Mutating a minibinder against a PsbP C-terminal domain-containing protein

The target is a PsbP C-terminal domain-containing protein from Sphingobacteriaceae.

Target sequence: MKKICYLLLFVLTLSVSARAQTGWVTQKLDDKLSVKFPSAPEKITKNGVEGYTLKAKDSVGYIVNFLDFKQVANLDSAGLAPMKDKQEFADQLGAGLASATKNYTFGNVTIGEWKSYTTYSMTGTENTTKGTISIRMILIGSKMYSLSCRVPANLVTKNSDLFFASAEVLK

Starting binder: SEGDYEKLRKMRSKFVRESNEAGEIDIDDSFELLRLFFAFFFLTLFGKKSGEDDYELGEKIVKKFEKAYERAMKKVEKKLAKL

Folding the sequences together gives this model.
């Protein structure tokens, strides 16, 4: 009887884990990039910025927004080229983020590469809850896509990694 | 607010355009305006929905941007006047 109960618990656990990883929703952000969310995100507009947000049932938060440097600064990809790979530019992104987020402490900005696109990565800790936030910004042409994932303190999950790995270039 | 985002966007764009007409962009001014614009842009990621602290922070960022913009544009206008 105990062996049968352990087998039923094991099968149930496998079924829940498999189902939790399936059903992720592909969200097209624009004509260039898509990402996946574990369930349908909400489209929001705040401070004139459009984005997508989800607080999942496991309390992991997902946020995506983007801007076009051509629209906001009259800088196309050629205008960005001299600065985009400079640490000084990356540090301005980080300083801007830190100025907007009094309740987080962030580490340094790391310049990286994804599919030959420049990326800017940083992580932060929420001061009161000790949850973590991971941010990856991807520069495609003149557009910067900001992908952010909040993980509550003490939660062990791969969903942040799955979210960042889900990014796809369209066309 | 949405009106403030558009205001900052237009001011930053004017700075860049007129700096190019003057033949030079001041790098320190360009980065300060860009940083403050990013601060306002990122506010949407971390603002609380109930919003009073976000409103004050947004107002402070807009005021800092405006002060930096006016300092930067005085230099640009002096350069343009010499052309």
């Amino acid at each position: 009887m105990k062996k049968i109960c352990y087998l039923l618990l094991f099968v149930l656990t496998l079924s829940v884990s498999a189902r939790a990883q399936t059903g992720w929703v592909t969200q097209k952000l624009d004509d260039k990039l898509s990402v996946k969310f574990p369930s349908a995100p909400e489209k929001i507009t705040k401070n004139g910025v459009e984005g997508y947000t989800l607080k999942a049932k496991d309390s992991v938060g997902y946020i995506v927004n983007f801007l076009d440097f051509k629209q906001v600064a009259n800088l196309d990809s050629a205008g960005l080229a001299p600065m985009k790979d400079k640490q000084e530019f990356a540090d301005q992104l980080g300083a801007g983020l830190a100025s907007a987020t009094k309740n987080y402490t962030f580490g340094n900005v790391t310049i990286g590469e994804w599919k030959s696109y420049t990326t800017y990565s940083m992580t932060g800790t929420e001061n009161t809850t000790k949850g973590t936030i991971s941010i990856r910004m991807i520069l495609i042409g003149s557009k910067m896509y900001s992908l952010s994932c909040r993980v509550p303190a003490n939660l062990v999950t791969k969903n942040s990694d799955l979210f960042f790995a889900s990014a796809e270039v369209l066309k | 607010s949405e009106g403030d985002y558009e205001k900052l966007r237009k001011m930053r764009s004017k700075f860049v355009r007129e700096s190019n007409e003057a033949g030079e962009i001041d790098i320190d001014d360009s980065f300060e305006l860009l940083r403050l614009f990013f601060a306002f842009f990122f506010l949407t990621l971390f603002g609380k929905k109930s919003g009073e602290d976000d409103y004050e922070l947004g107002e402070k960022i807009v005021k800092k941007f405006e002060k930096a913009y006016e300092r930067a544009m005085k230099k640009v206008e002096k350069k343009l006047a010499k052309l």

Every structure and outcome here is a computed prediction, and none has been measured in an experiment.

Q: The starting binder is the first running best. What happens with F38->Q and F40->L, both in its second helix?

A: The pair is predicted to weaken binding and is dropped. Binder F38 lies against target L67, F69, Q92 and L93, while F40 touches target N47. The mutant cannot be placed reliably on the target. A polar glutamine probably suits the largely oily patch less well, but the two mutations cannot be judged separately here.

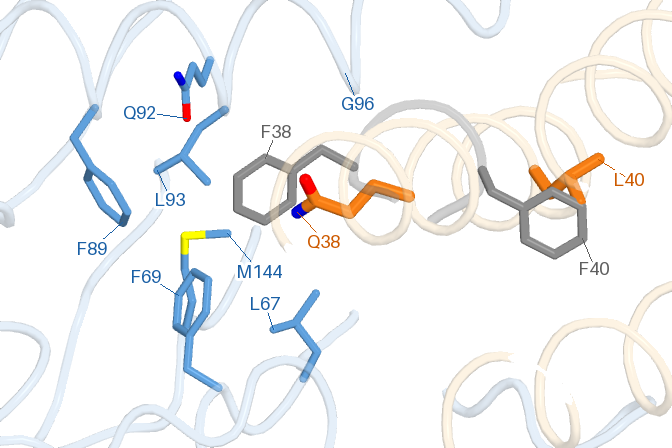
F38->Q and F40->L, with old side chains in gray, new ones in orange, and target residues including L67, F69 and L93 in blue. In every panel, a dashed line is a polar contact in that particular model; the text follows the consensus of the predictions, so the two can differ.

Q: How does F41->Y, which adds a hydroxyl to a ring in the second helix, compare with the start?

A: It is a poorer predicted binder, so F41 stays. That ring contacts target V49, N65, F66 and L67. The hydroxyl may lack room or a hydrogen-bond partner there, though the mutant's structure is too uncertain to tell.

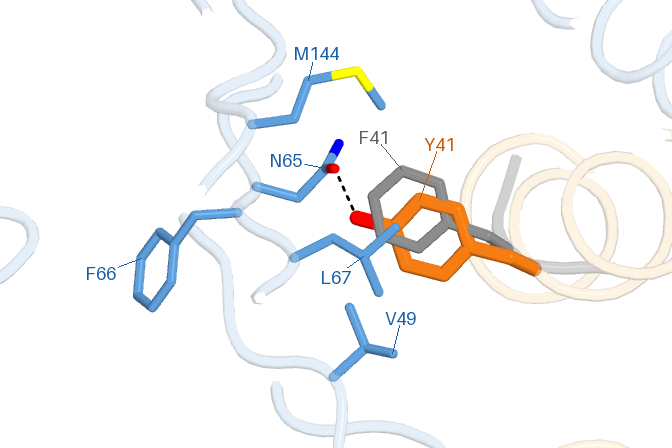
F41->Y beside target V49, N65, F66 and L67.

Q: What does F46->M do, farther along the same helix?

A: By the model, this mutant is less likely to bind than the start. Binder F46 sits among target L97, T101, Y104, I133 and I135. Methionine is also hydrophobic, but its flexible chain may be a poor substitute for a broad, rigid ring. No dependable arrangement emerges to show its contacts.

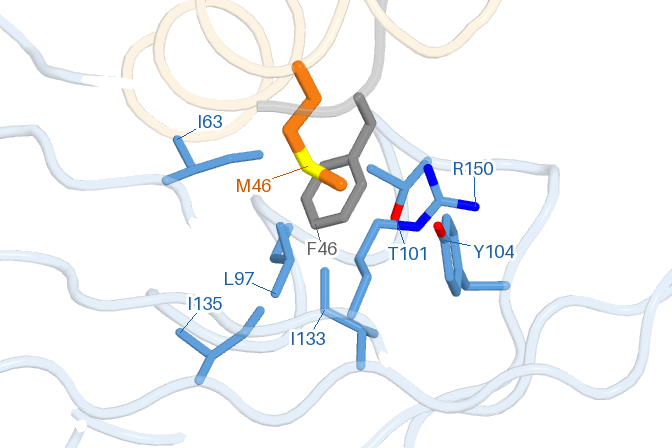
F46->M with target L97, T101, Y104, I133 and I135.

Q: Suppose V16->M, in the first helix, accompanies F41->Y. What follows?

A: The combination is predicted to destabilize the complex, leaving the start as the running best. Binder V16 only grazes target A73, whereas F41 rests on the target strands at V49 and N65 to L67. Where the new side chains settle is unclear. Since F41->Y is unfavorable alone, the result says little about the methionine.

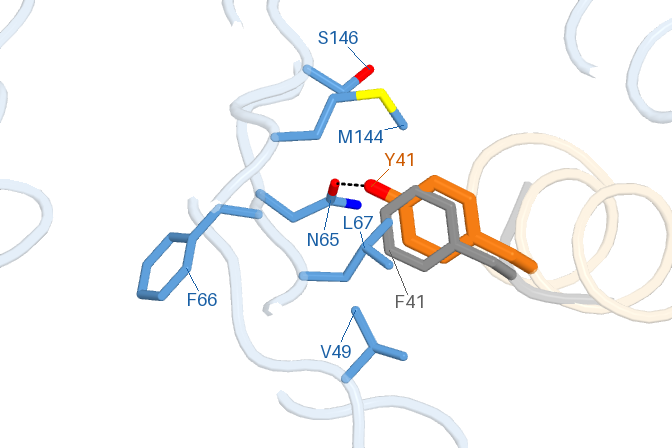
F41->Y in the double mutant, near target V49, N65, L67 and S146.

Q: What is the effect of a larger aromatic in the second helix, F42->W?

A: Binding is predicted to weaken, and F42 is retained. It contacts the hydrophobic target residues L97 and M137. Tryptophan's double ring may be too bulky for that space, an inference that cannot be checked without a trustworthy structure of the mutant.

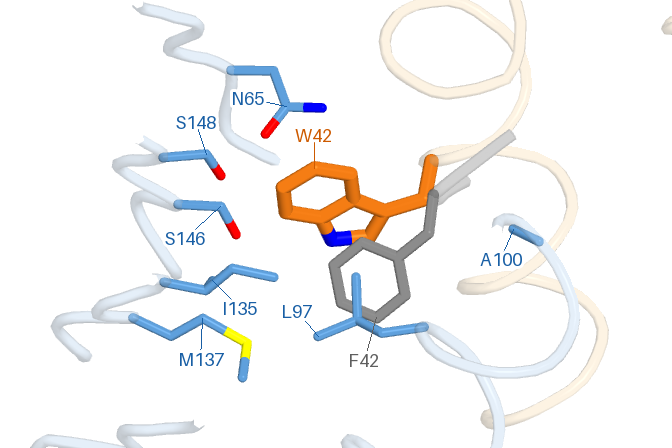
F42->W amid target L97, A100, I135 and M137.

Q: How do L43->Y and F46->H fare together in the second helix?

A: They make a poorer predicted binder than the start, and neither is kept. Binder L43 only brushes target K46, N47 and A100, while F46 is well engaged around target L97 and Y104. The mutant's placement is uncertain. A smaller, more polar histidine could fit that site badly, but the tyrosine may also contribute.

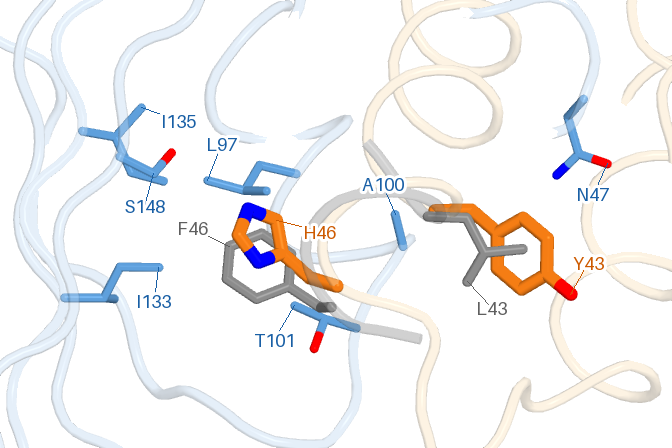
L43->Y and F46->H with target N47, L97, A100 and T101.

Q: What comes of K48->M, near the end of the second helix?

A: It is predicted to strengthen binding greatly, and this mutant becomes the running best. The lysine has no consistent contact with the target, whereas methionine lies against target I44, K46, V49, G51 and I63. Removing the charge probably lets a long side chain settle on this mostly nonpolar surface without repelling target K46. Elsewhere, binder R35 gains a hydrogen bond to target Q92 and F42 reaches target L93 and M122, while Y5 leaves target G48.

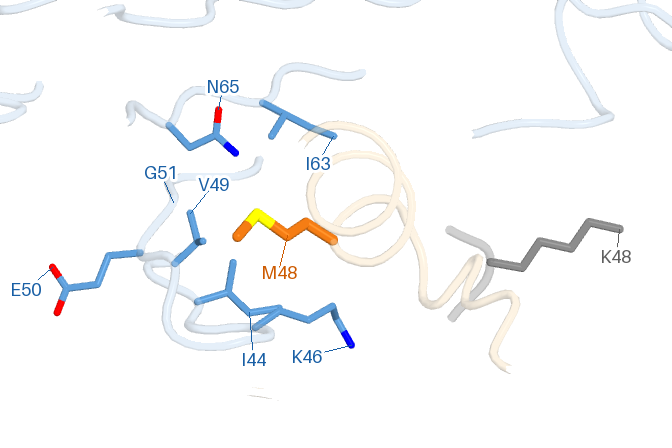
K48->M, with the old binder overlaid on the new pose, near target I44, K46, V49 and I63.

Q: With M48 carried forward, what does A39->N do in the middle of the second helix?

A: The mutant is far less likely to bind, by the model, and is set aside. Binder A39 faces target G96, where the absence of a side chain allows a close approach. Asparagine may be awkward to accommodate in this particular design, but there is no reliable complex to reveal the cause.

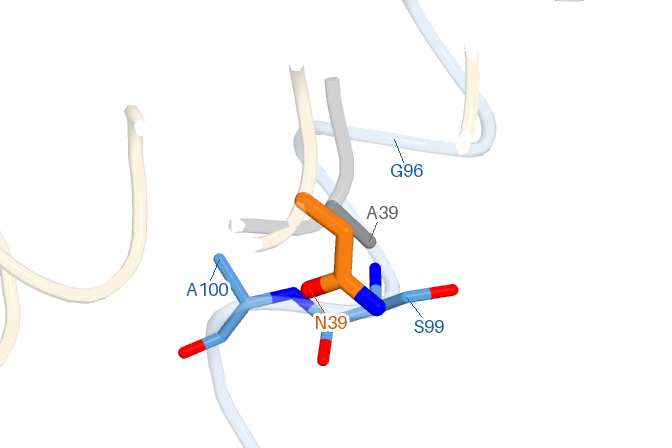
A39->N opposite target G96, S99 and A100.

Q: And its neighbor, F38->N?

A: This is predicted to destabilize the complex severely, so F38 remains. In the running best its ring nestles among target F69, F89, Q92 and L93; the mutant's contacts cannot be assigned. Together with the earlier mutant carrying glutamine here, this suggests that a polar amide cannot replace a large hydrophobic ring.

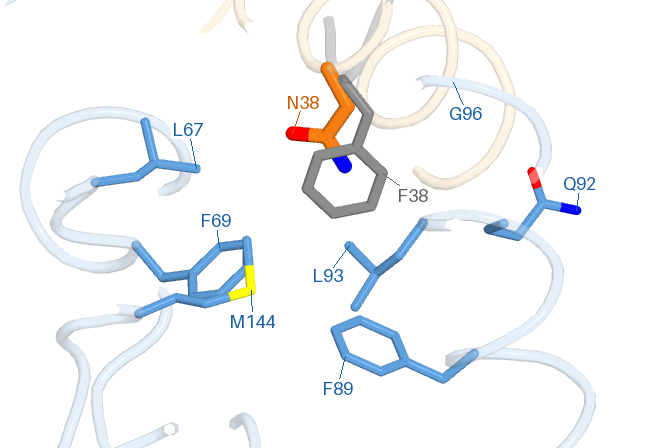
F38->N among target F69, F89, Q92 and L93.

Q: What happens with K49->F, at the end of the second helix?

A: The result is a better predicted binder and the new running best. The lysine touches target I63 and hydrogen-bonds to target Y104, but its positive charge lies close to that of target R150. Phenylalanine gives up the hydrogen bond and covers target G61, I63, I133, S148, C149 and R150, and binder L45 also gains contact with target S148. Broader packing and relief of charge repulsion plausibly outweigh the lost bond.

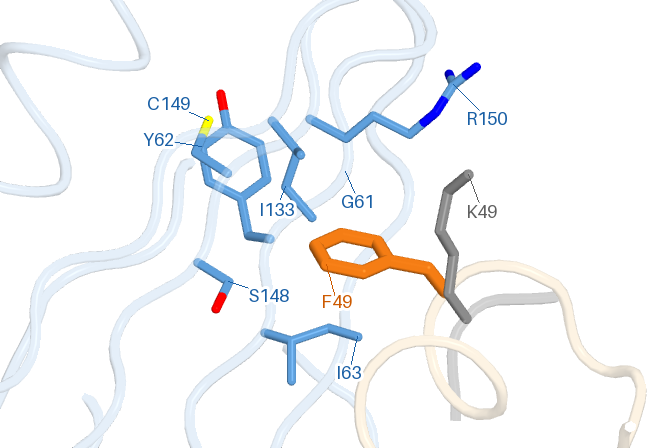
K49->F against target G61, I63, I133, S148 and R150.

Q: On the binder carrying M48 and F49, what is the effect of S30->L, early in the second helix?

A: Predicted binding is about the same, and the running best does not change. Serine makes no lasting contact, and leucine only skims target M83. Binder F38 picks up target F89 while E2 loses target N47. So light a touch at the edge of the interface probably buries little surface.

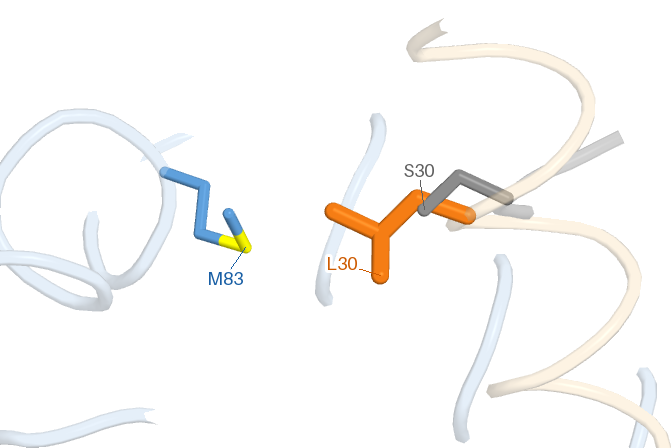
S30->L near target M83.

Q: How does the binder respond to a smaller side chain at position 42, F42->V?

A: Binding is predicted to weaken sharply, and the mutation is discarded. Binder F42 reaches target L93, L97, M122 and M137, but valine touches only L97 and A100 on the target helix, falling short of the methionines in the strands. The binder's S1 and E2 also lose their contacts with the target loop around N47. With tryptophan unfavorable too, the pocket seems to select for phenylalanine's size and shape.

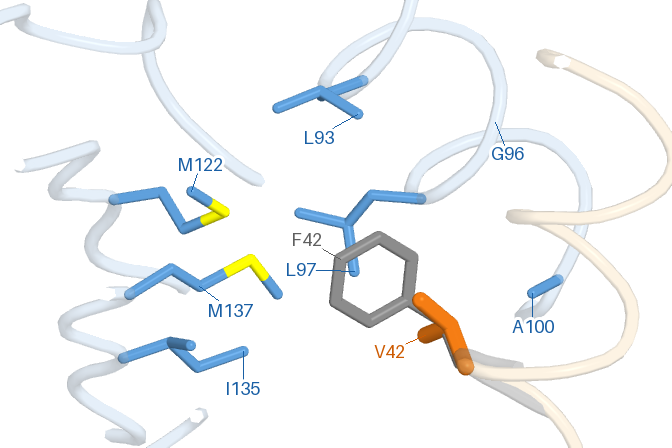
F42->V with target L93, L97, A100, M122 and M137.

Q: What about F46->R, in the same helix?

A: It gives a far poorer predicted binder, so F46 stays. The ring now lies against target L97, A100, T101, Y104 and F106. The arginine mutant has no well-defined position on the target. A likely reason is the cost of taking a charged group out of water and into a site lined by uncharged residues.

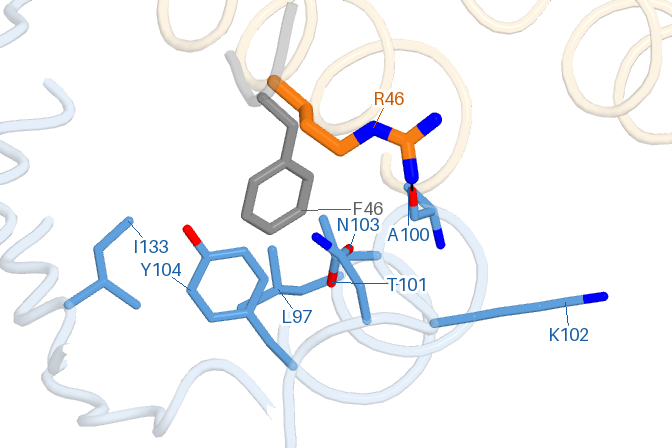
F46->R beside target L97, A100, T101 and Y104.

Q: In the first helix, what does R12->L do?

A: It is predicted to stabilize the complex and joins the running best. Both arginine and leucine contact target A73, so the partner alone does not explain the gain. Nearby, binder S13 gains a hydrogen bond to the backbone of target V72, and V16 meets target L75. Binder F38 also takes over from L34 against target F89. A compact, uncharged leucine may let the first helix sit more snugly.

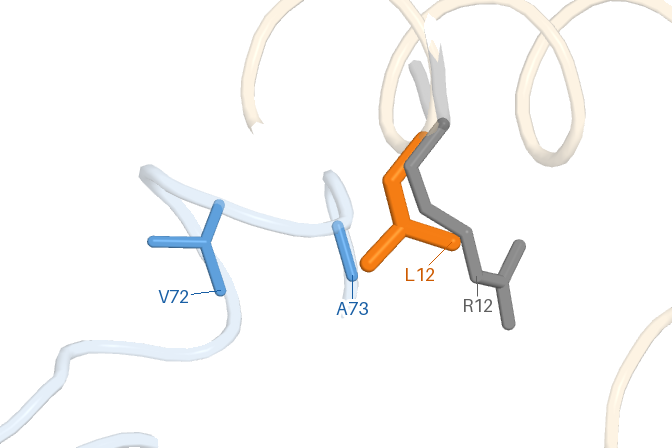
R12->L next to target V72 and A73.

Q: With L12 in place, how do R9->S in the first helix and S30->L in the second fare together?

A: By the model, this mutant is more likely to bind, and both mutations are carried forward. Binder R9 touches target Q71 and V72 and hydrogen-bonds to the Q71 backbone; serine keeps only the V72 contact. Binder L30 now rests on target M83. In addition, binder Y5 reaches target V72, S13 hydrogen-bonds to the backbone of target N74, and V16 contacts that same residue. The smaller serine may allow a closer fit. S30->L alone makes little difference in an earlier design, which hints at a role for R9->S, but the two may act together.

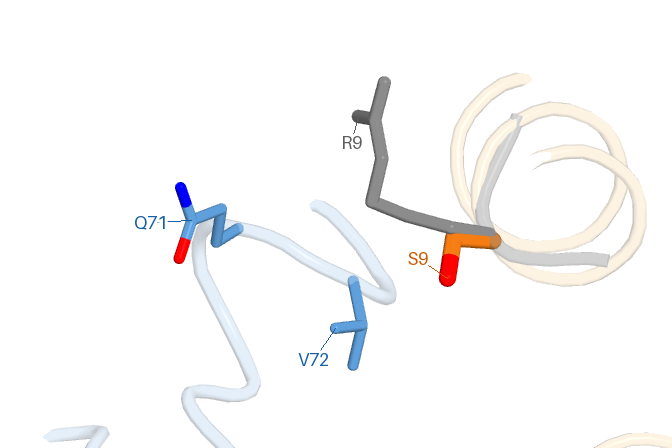
R9->S beside target Q71 and V72.

Q: What results from adding a hydroxyl in the second helix with F46->Y?

A: Predicted binding is essentially unchanged, and the running best keeps F46. Tyrosine preserves the contacts with target L97, A100, T101, Y104 and F106 and adds a hydrogen bond to the L97 backbone. That bond may merely repay the hydroxyl's loss of water. Across the mutants at this position, a six-membered aromatic ring appears to be what matters.

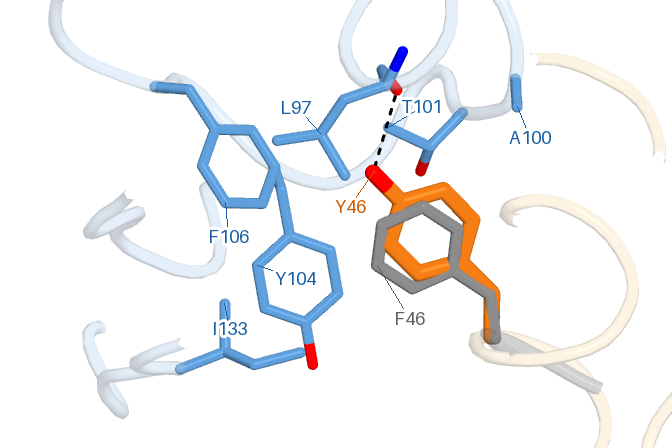
F46->Y among target L97, A100, T101, Y104 and F106.

Q: What does A39->D, a negative charge in the middle of the second helix, do?

A: The mutant is about as likely to bind, by the model, and A39 is kept. Like alanine, aspartate touches target G96, and it adds contact with target S99 and a hydrogen bond to the backbone of target A100. Size alone therefore cannot account for the result with the similarly sized asparagine. The two are tested in different versions of the binder, and the contacts do not explain the gap.

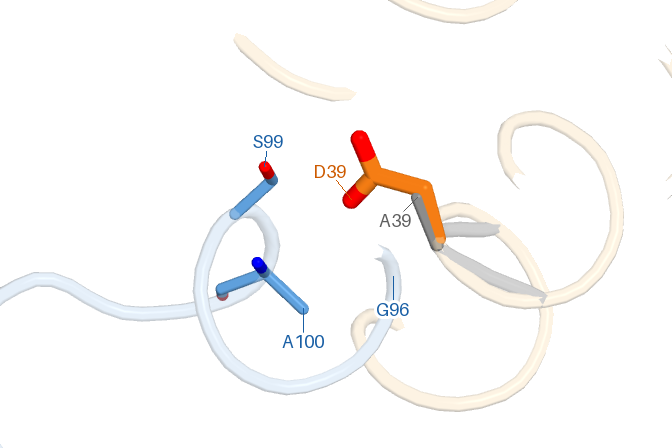
A39->D facing target G96, S99 and A100.

The best design overall carries R9->S, R12->L, S30->L, K48->M and K49->F, and is a far better predicted binder than the start.

Final binder: SEGDYEKLSKMLSKFVRESNEAGEIDIDDLFELLRLFFAFFFLTLFGMFSGEDDYELGEKIVKKFEKAYERAMKKVEKKLAKL

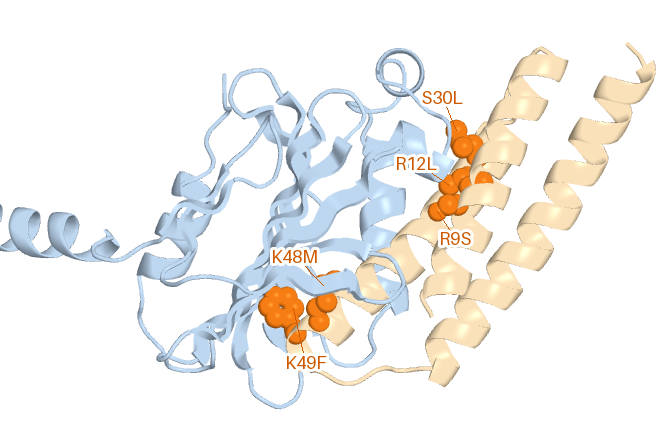
The whole final complex, with the target in pale blue, the binder in pale orange and the side chains that differ from the start as orange spheres.

For this target, the predictions favor a second helix with a broad aromatic face. Binder F38 fills the patch around target F69, F89 and L93, F41 lies along target N65 to L67, and F42 reaches target M122 and M137. Binder position 46 takes phenylalanine or tyrosine beside target L97 and Y104. At the helix's end, hydrophobic side chains are preferred to lysine: methionine at 48, against target I44, V49 and I63, and phenylalanine at 49, against target I133 and R150.

Along the first helix, they favor leucine at 12 against target A73, and serine at 9 when paired with leucine at 30 in the second helix. Binder position 39 accepts alanine or, in the final design, aspartate, while asparagine fares badly in an earlier one. The predictions argue against polar amides at binder position 38, tyrosine at 41, tryptophan or valine at 42, methionine or arginine at 46, and positive charge close to target K46 and R150.